Nanobody variants against a peptidylprolyl isomerase

The starting design was a 118-residue nanobody (VHH) modelled on a peptidylprolyl isomerase from leotiomyceta, possibly a single domain of that protein. Every structure and binding effect described here was computed, not measured.

Target sequence: MGVQKTTLQEGTGPIPKPGQQVTIQYTGYLKDTTKPDNKGEKFDSSVGRGPFVVQIGTGQVIKGWDEGVTTMKQGEKATLDITSGFPGHIPPNASLIFDVELQKVQ

Starting nanobody: QVQLQESGGGLVQAGGSLRLSCTTSGFDFRYYGLSWFRQAPGEEREFVGRINPSGDSTRYADSVKGRFTISRDNAKNTFYLQMNSLKTEDTAVYYCAAFHTILDVTYWGQGTQVTVSS

Predicted complex (target, then binder):
């Protein structure tokens, strides 16, 4: 697996299955082991733009999200530590840290 | 459909400046960031710099830091690369690539040649 999930707050709702739509608030950081919680440069956040709505588990998002979010319960807040990040736009093979909140499973 | 078009390349003497543009269409510009890459003949494509979708975070390769600046103009759906203090080592084809940070999608331009002569 290219992702490790650390639960920050337990959820109580359903776990999304591949093909379901999820609504997520997130903040993404480049991993930097010299910084608190390994959170380096913030490269994106849905805060201020509204939560992100997407089909999960079907390859529409980066692999670490497909693998990590399908282990979360609705209402859960977690950190996803993703070993292989975005191709070509953040230094290739950069590790990423996402704080995520799974708000809705549809 | 989706189009990215680089412009502003050309021949410039070492120590000079150029400004590249990447004009985009076919997607909602507000949700995309941009990376600039370059490729010299016989070399692998090299990351130059990136601006995030909101425009408040940039990152540069060490080789260009302090000399190059990326910006965006959301009203014109255009990204820019301001290149100052150019060196012969900066000679390459420069590509823009628009990205969404979570969707697994990237759109590439065709490239523009920058040649820095001594």
């Amino acid at each position: 697996m290219g992702v490790q999930k650390t639960t920050l707050q337990e959820g109580t709702g359903p776990i999304p299955k591949p093909g379901q739509q999820v609504t997520i608030q997130y903040t993404g950081y480049l991993k930097d082991t010299t910084k608190p919680d390994n959170k380096g440069e913030k490269f994106d956040s849905s805060v201020g733009r509204g939560p992100f709505v997407v089909q999960i588990g079907t390859g529409q998002v980066i692999k670490g999200w497909d693998e990590g979010v399908t282990t979360m319960k609705q209402g859960e807040k977690a950190t996803l530590d993703i070993t292989s990040g975005f191709p070509g736009h953040i230094p290739p093979n950069a590790s990423l840290i996402f704080d995520v909140e799974l708000q809705k499973v549809q | 459909q989706v189009q990215l078009q680089e412009s502003g390349g050309g021949l410039v003497q070492a120590g000079g400046s150029l400004r590249l543009s990447c004009t985009t269409s076919g997607f909602d510009f507000r949700y995309y960031g941009l990376s600039w890459f370059r490729q010299a003949p016989g070399e692998e494509r090299e990351f130059v710099g990136r601006i995030n979708p909101s425009g408040d975070s940039t990152r540069y390769a060490d080789s260009v830091k302090g000399r190059f600046t990326i910006s965006r103009d959301n009203a014109k759906n255009t990204f820019y690369l301001q290149m100052n203090s150019l060196k012969t080592e900066d000679t390459a084809v420069y590509y823009c690539a628009a990205f969404h940070t979570i969707l697994d999608v990237t759109y590439w331009g065709q490239g523009t040649q920058v040649t820095v002569s001594s």

Numbering is sequential along each chain and follows no antibody scheme. The nanobody's CDR3 placed I102 in a hydrophobic pocket of target Y26, F52, V61, W65 and F98, with a main-chain hydrogen bond to target I62. Binder H100 and L103 leaned on target F52, while binder F99 and T106 met target H89. CDR2 lay along a more polar stretch, target E41 to D44, where binder R50 and R59 formed salt bridges with E41. In CDR1, Y31 rested against target R49. This design was the first incumbent, the best design so far, against which a mutant was judged.

1. R59->T with F99->L left the ranking about the same, and neither was kept. In CDR2, R59 had lain against target L30 and P91 besides pairing with E41; the shorter threonine reached only E41, through a hydrogen bond. In CDR3, leucine met target H89 as phenylalanine had. The R59 salt bridge therefore seemed dispensable.

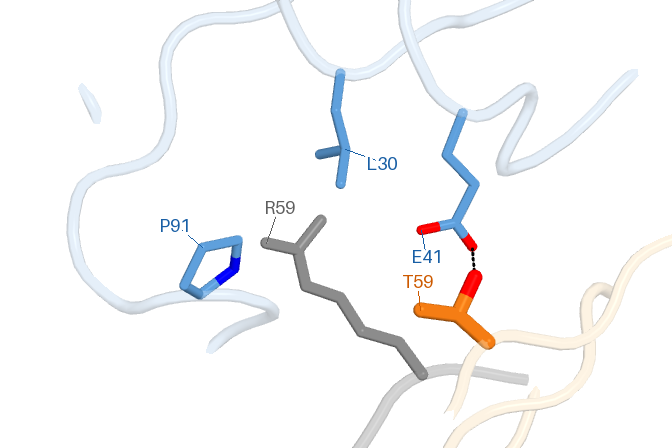
Binder R59->T near target L30, E41 and P91, with the old side chain gray, the new one orange and target residues blue. Dashes in these pictures mark polar contacts in a single prediction; the text follows the consensus of the predictions, so the two can differ.

2. P53->S with S54->V ranked better and became the incumbent. In CDR2, proline had simply rested on target D44, whereas serine hydrogen-bonded to target D44 and R49. Valine gave the previously idle position 54 a contact with target S45, and binder D56 gained a salt bridge to target K42. A small hydrogen-bond donor plausibly suited this charged patch, although the substitutions were not tested separately.

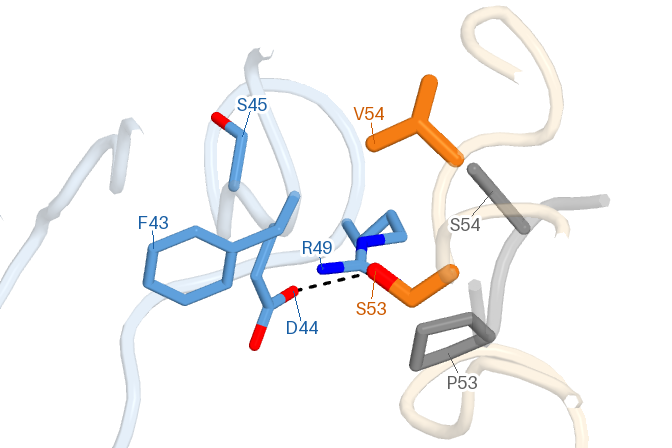
Binder P53->S and S54->V beside target F43, D44, S45 and R49.

3. D56->T with D104->N gave a large predicted loss and was dropped. Threonine in CDR2 only grazed target K42, the aspartate's salt-bridge partner. In CDR3, residue 104 moved from target I62 to Q60 and V61, hydrogen-bonding to the backbone of G59 and Q60. Binder R50 also lost its salt bridge with target E41. The new bonds evidently did not compensate, but the responsible substitution was unclear.

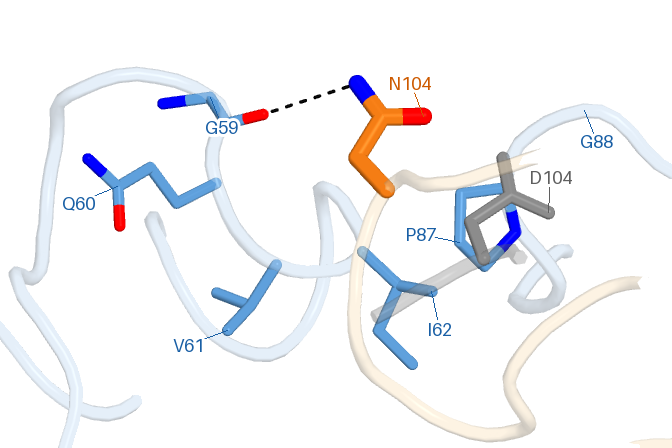
Binder D104->N with target G59, Q60, V61 and I62.

4. The mutant carrying N52->R and D56->G was predicted to bind far more weakly and was discarded. In the incumbent's CDR2, N52 had touched target F43 and hydrogen-bonded to the backbone of K42, whose charge paired with binder D56. The mutant could not be placed reliably on the target, leaving no new contacts to interpret.

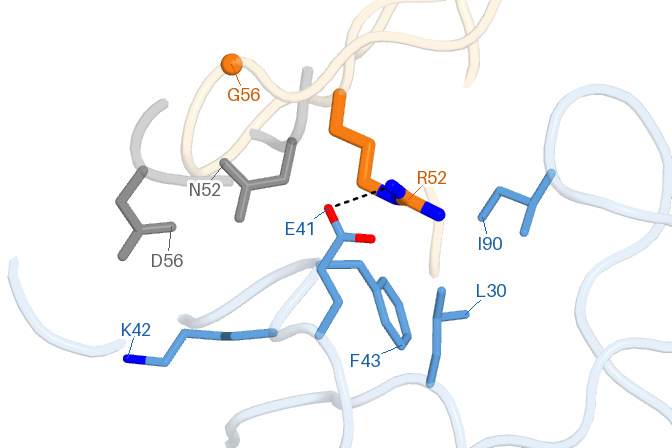
Binder N52->R and D56->G near target E41, K42 and F43.

5. S57->T had an essentially neutral predicted effect, so serine stayed. Either residue at this CDR2 position only brushed target E41 and K42, which suggested room for the extra methyl group but little for it to do.

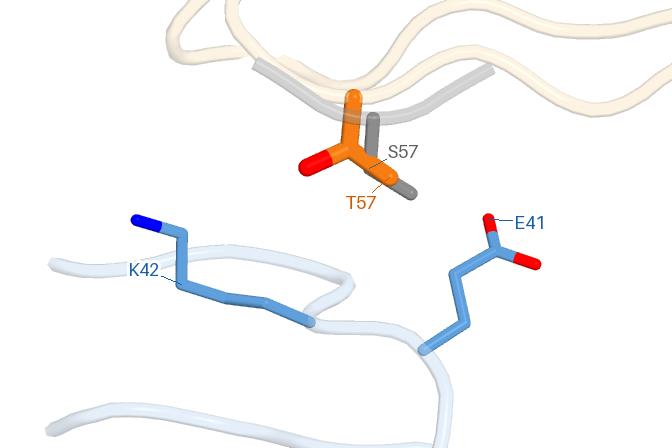
Binder S57->T beside target E41 and K42.

6. S53->I with L103->D ranked far worse, and the incumbent stood. Binder S53 had hydrogen-bonded to target D44 and R49, and binder L103 had covered target F52. No dependable model of the new complex emerged. Removing a hydroxyl from a polar patch and setting a charge against an aromatic ring were both plausible costs.

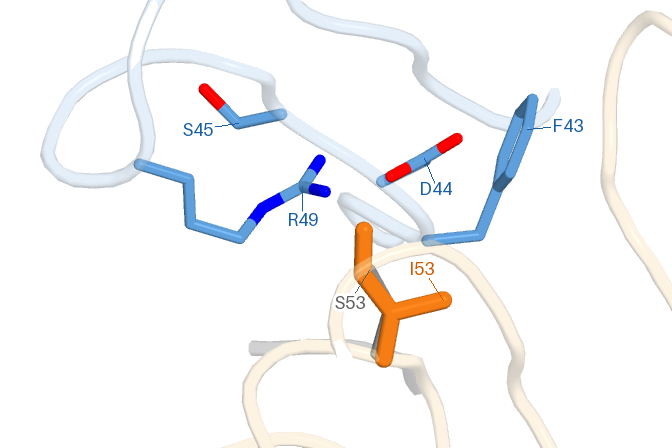
Binder S53->I with target F43, D44, S45 and R49.

7. Y31->D ranked level with the incumbent and was not adopted. The CDR1 tyrosine had lain along target R49 and hydrogen-bonded to its backbone; aspartate formed a salt bridge with that arginine instead. One way of engaging it appeared about as good as the other.

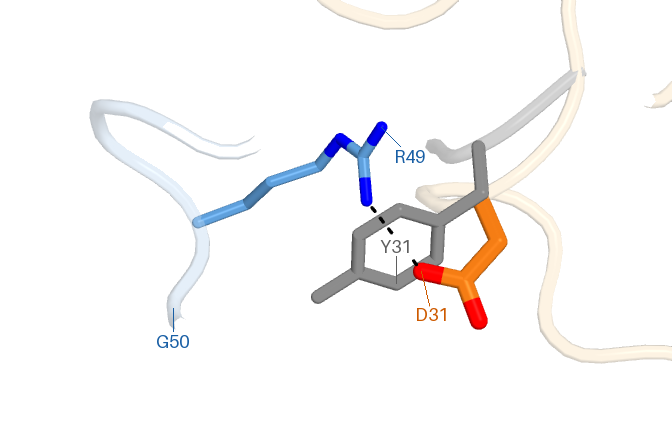
Binder Y31->D near target R49 and G50.

8. N52->Y with L103->M made no clear predicted difference, and neither was retained. Tyrosine gave up the hydrogen bond to the target K42 backbone and lay against target L30 and F43, while methionine kept leucine's contact with target F52. The salt bridges of binder R50 and D56 disappeared, but binder V54 settled onto target K42, F43 and D44. Added packing may have offset the lost polar contacts.

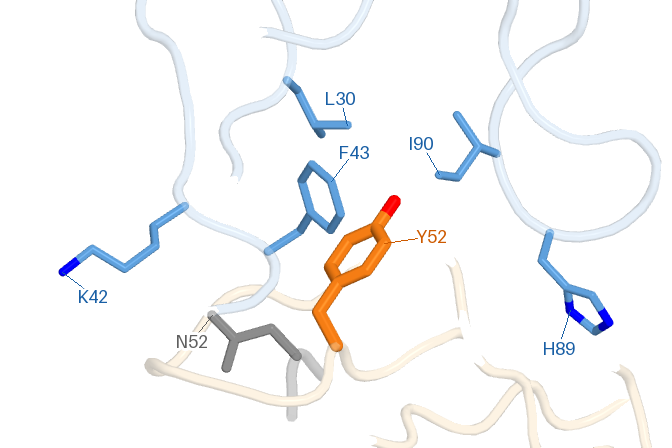
Binder N52->Y among target L30, K42 and F43.

9. D56->G alone produced a predicted gain and joined the incumbent. Glycine gave up the salt bridge to target K42 and made no lasting contact itself. However, binder V54 now reached target K42 and D44, and binder N52 switched its hydrogen bond to target E41. Glycine's backbone freedom may have let CDR2 seat better. The result also pointed to N52->R as the likely problem in mutant 4.

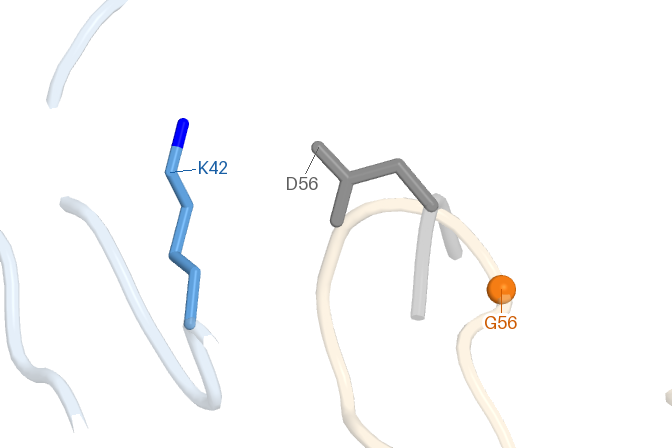
Binder D56->G beside target K42.

10. For Y31->W with R50->W, the predicted effect was strongly negative, and both were rejected. W31 spread beyond target R49 to Y26, S46 and F52. W50 met target F43 and I90, replacing the arginine's contact with F86 and salt bridge to E41. Binder N52 also let go of E41. The added aromatic surface apparently could not make up for the disturbed CDR2 contacts.

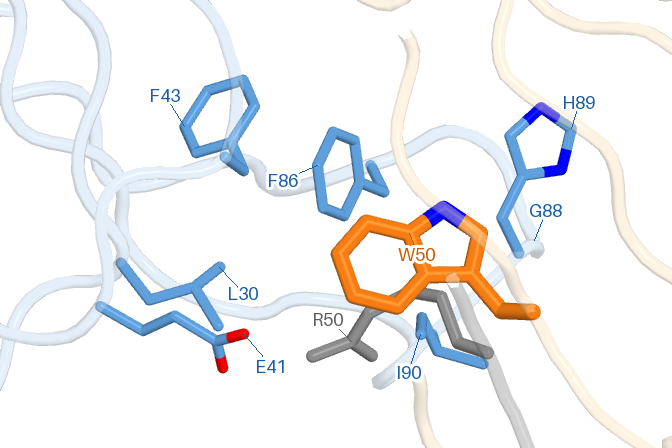
Binder R50->W with target E41, F43, F86 and I90.

11. S35->T with S57->V ranked far below the incumbent and was set aside. In CDR1, threonine gained a hydrogen bond to target H89 where serine had been unengaged. In CDR2, valine lost serine's light touch on target E41 and K42, and binder R50 and N52 both lost their bonds to E41. A nonpolar group may have been unwelcome by that carboxylate, though the pairing left this unproven.

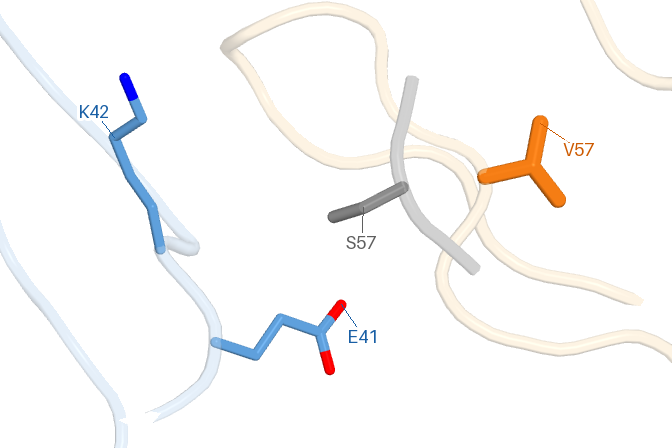
Binder S57->V near target E41 and K42.

12. N52->Y with L103->I was predicted to bind much more weakly and was not kept. Tyrosine lay against target L30, F43 and F86 but lacked the asparagine's hydrogen bond to target E41, which also lost binder R50. Isoleucine still touched target F52. Since tyrosine had been tolerated in mutant 8, the difference could have come from the β-branched isoleucine or the G56 background; the contacts did not settle it.

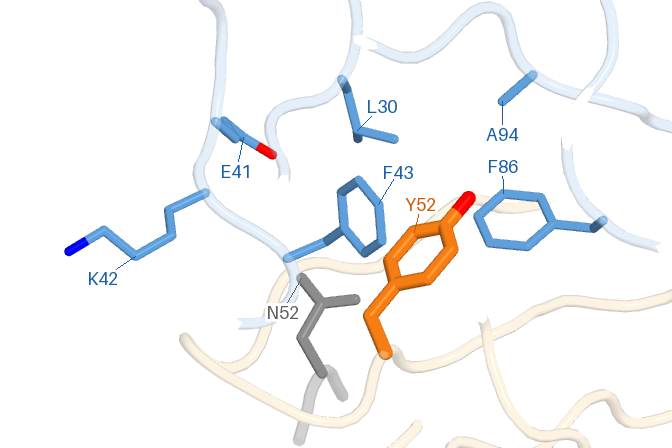
Binder N52->Y with target L30, E41, F43 and F86.

13. Y31->R with S53->P brought a large predicted loss, leaving the incumbent in place. Arginine kept the CDR1 contact with target R49 and added a hydrogen bond to its backbone. Proline, having neither a hydroxyl nor an amide hydrogen, lost serine's bonds to target D44 and the F43 backbone, and binder R50 lost its salt bridge. Proline seemed the likelier cause.

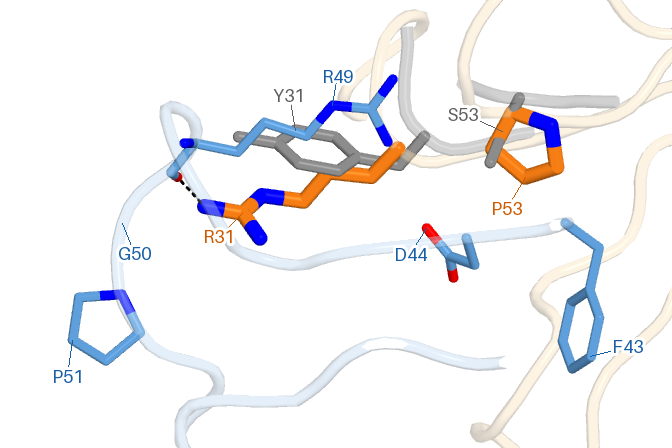
Binder S53->P and Y31->R near target F43, D44 and R49.

14. S57->K ranked worse, and serine was retained. Lysine lay against target E41, which serine had only skimmed, but formed no salt bridge despite the opposite charge. No lost contact explained the result; confining a long, charged side chain may have cost more than it returned.

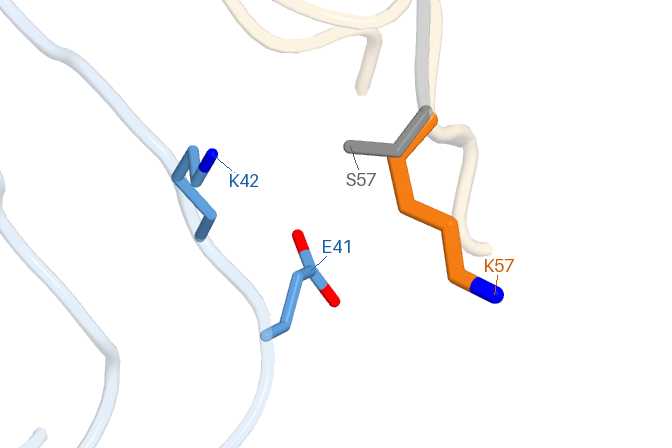
Binder S57->K beside target E41 and K42.

15. The predicted effect of F99->G was sharply negative, so phenylalanine stayed. Its ring had rested against target F86, and without it the complex could not be modelled with confidence. As leucine had been tolerated in mutant 1, this position probably needed hydrophobic bulk, either to meet the target or to brace CDR3.

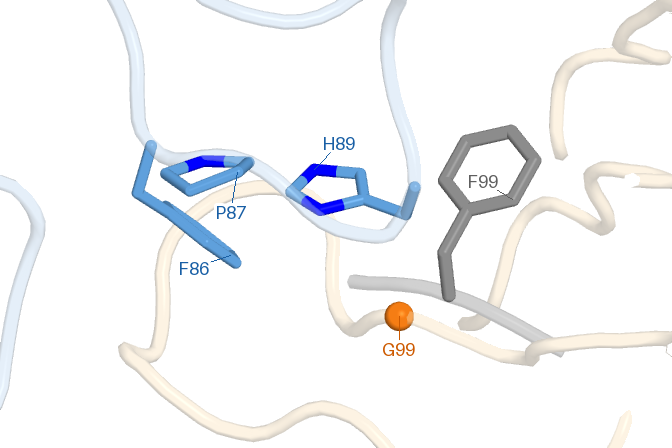
Binder F99->G with target F86, P87 and H89.

16. R50->L ranked far worse and was discarded. The CDR2 arginine had paired with target E41 and lain against target F86; the mutant found no reliable placement. Leucine offered neither the charge nor the reach. Because mutant 8 had lost the salt bridge without penalty, arginine probably contributed more than that bond alone.

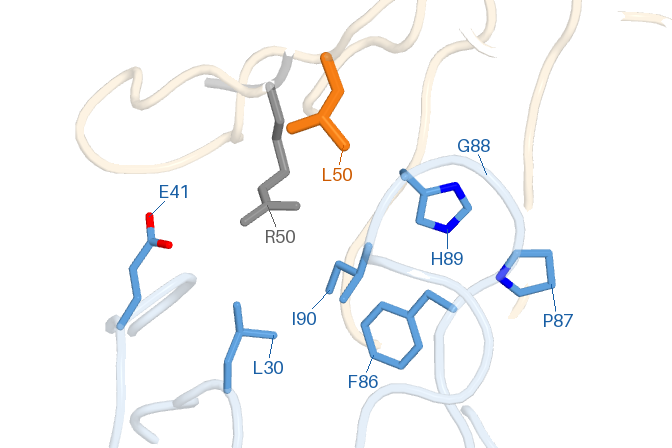
Binder R50->L among target E41, F86, H89 and I90.

17. S35->F with S53->Q led to a large predicted loss and went no further. Neither residue at CDR1 position 35 engaged the target persistently. Glutamine touched target D44 but reproduced none of serine's hydrogen bonds to target F43, D44 and R49. It may have been too long for the site, or phenylalanine may have crowded the nanobody itself.

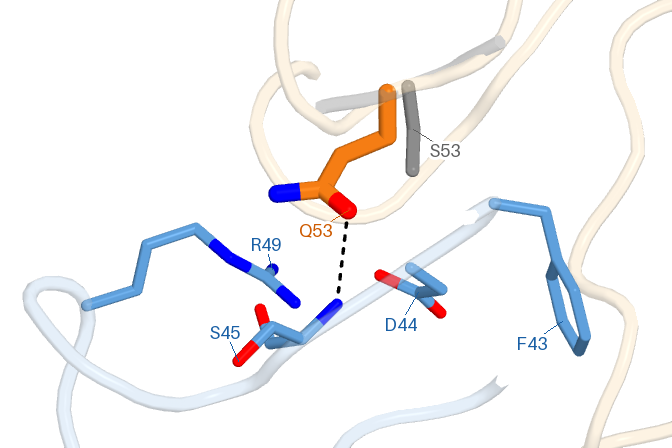
Binder S53->Q beside target F43, D44, S45 and R49.

18. Y31->R with L34->G was predicted to bind more tightly and became the incumbent. Arginine lay along target R49, as tyrosine had, and added a hydrogen bond to its backbone. Position 34, also in CDR1, held no stable contact before or after, so any contribution was presumably through loop shape. Neither substitution could be credited alone, but the result strengthened the case against proline in mutant 13.

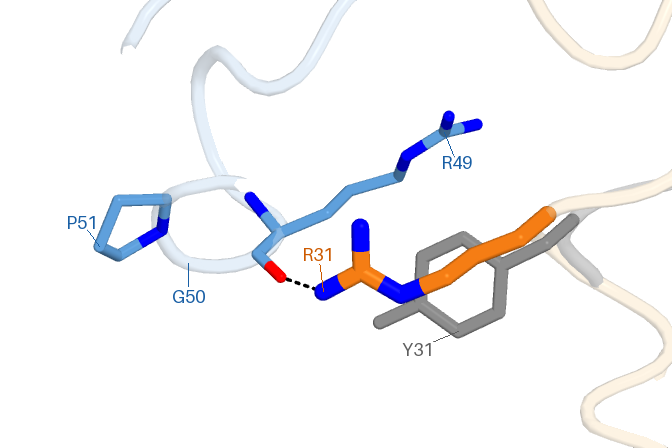
Binder Y31->R near target R49, G50 and P51.

Mutant 18 was the best design overall. It carried Y31->R, L34->G, P53->S, S54->V and D56->G, ranked far better than the start, and had a confidently predicted interface.

Final nanobody: QVQLQESGGGLVQAGGSLRLSCTTSGFDFRRYGGSWFRQAPGEEREFVGRINSVGGSTRYADSVKGRFTISRDNAKNTFYLQMNSLKTEDTAVYYCAAFHTILDVTYWGQGTQVTVSS

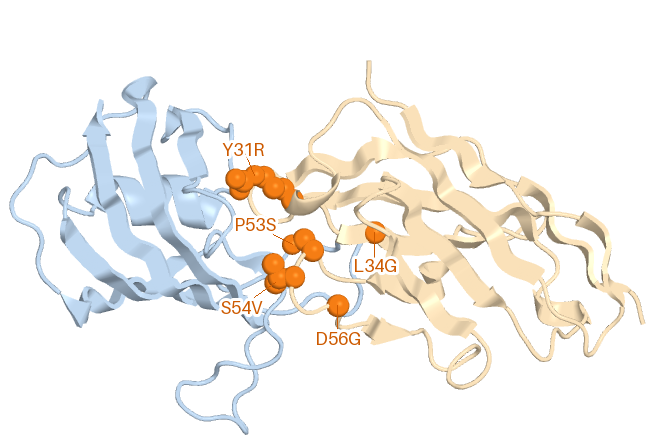
The whole final complex, with the target pale blue, the binder pale orange and side chains that differ from the start as orange spheres.

The predictions favored a binder with a hydrophobic CDR3 and a compact, largely polar CDR2. Binder I102 occupied the target's aromatic pocket, with H100 and L103 on target F52, T101 on target F43 and T106 on target H89. Of these binder positions only 103 was varied, so the case for the others rested on contacts alone. Leucine, or apparently methionine, suited position 103, and position 99 called for a sizeable hydrophobic side chain.

Around target E41, the favored binder residues were arginine at 50, asparagine at 52 and a small hydroxyl-bearing residue at 57. Along target K42 to D44, the best combination was a hydrogen-bonding serine at 53, valine at 54 and glycine at 56, even at the price of a salt bridge. Binder position 31 could meet target R49 with tyrosine, aspartate or arginine, the last ranking best together with glycine at 34.

The predictions argued directly against leucine at binder position 50, lysine at 57 and glycine at 99. Less certainly, from paired substitutions, they argued against proline or larger residues at 53, arginine at 52 and a negative charge at 103. Extra contacts were no guarantee of a better rank, particularly when they came at the expense of the bonds to target E41.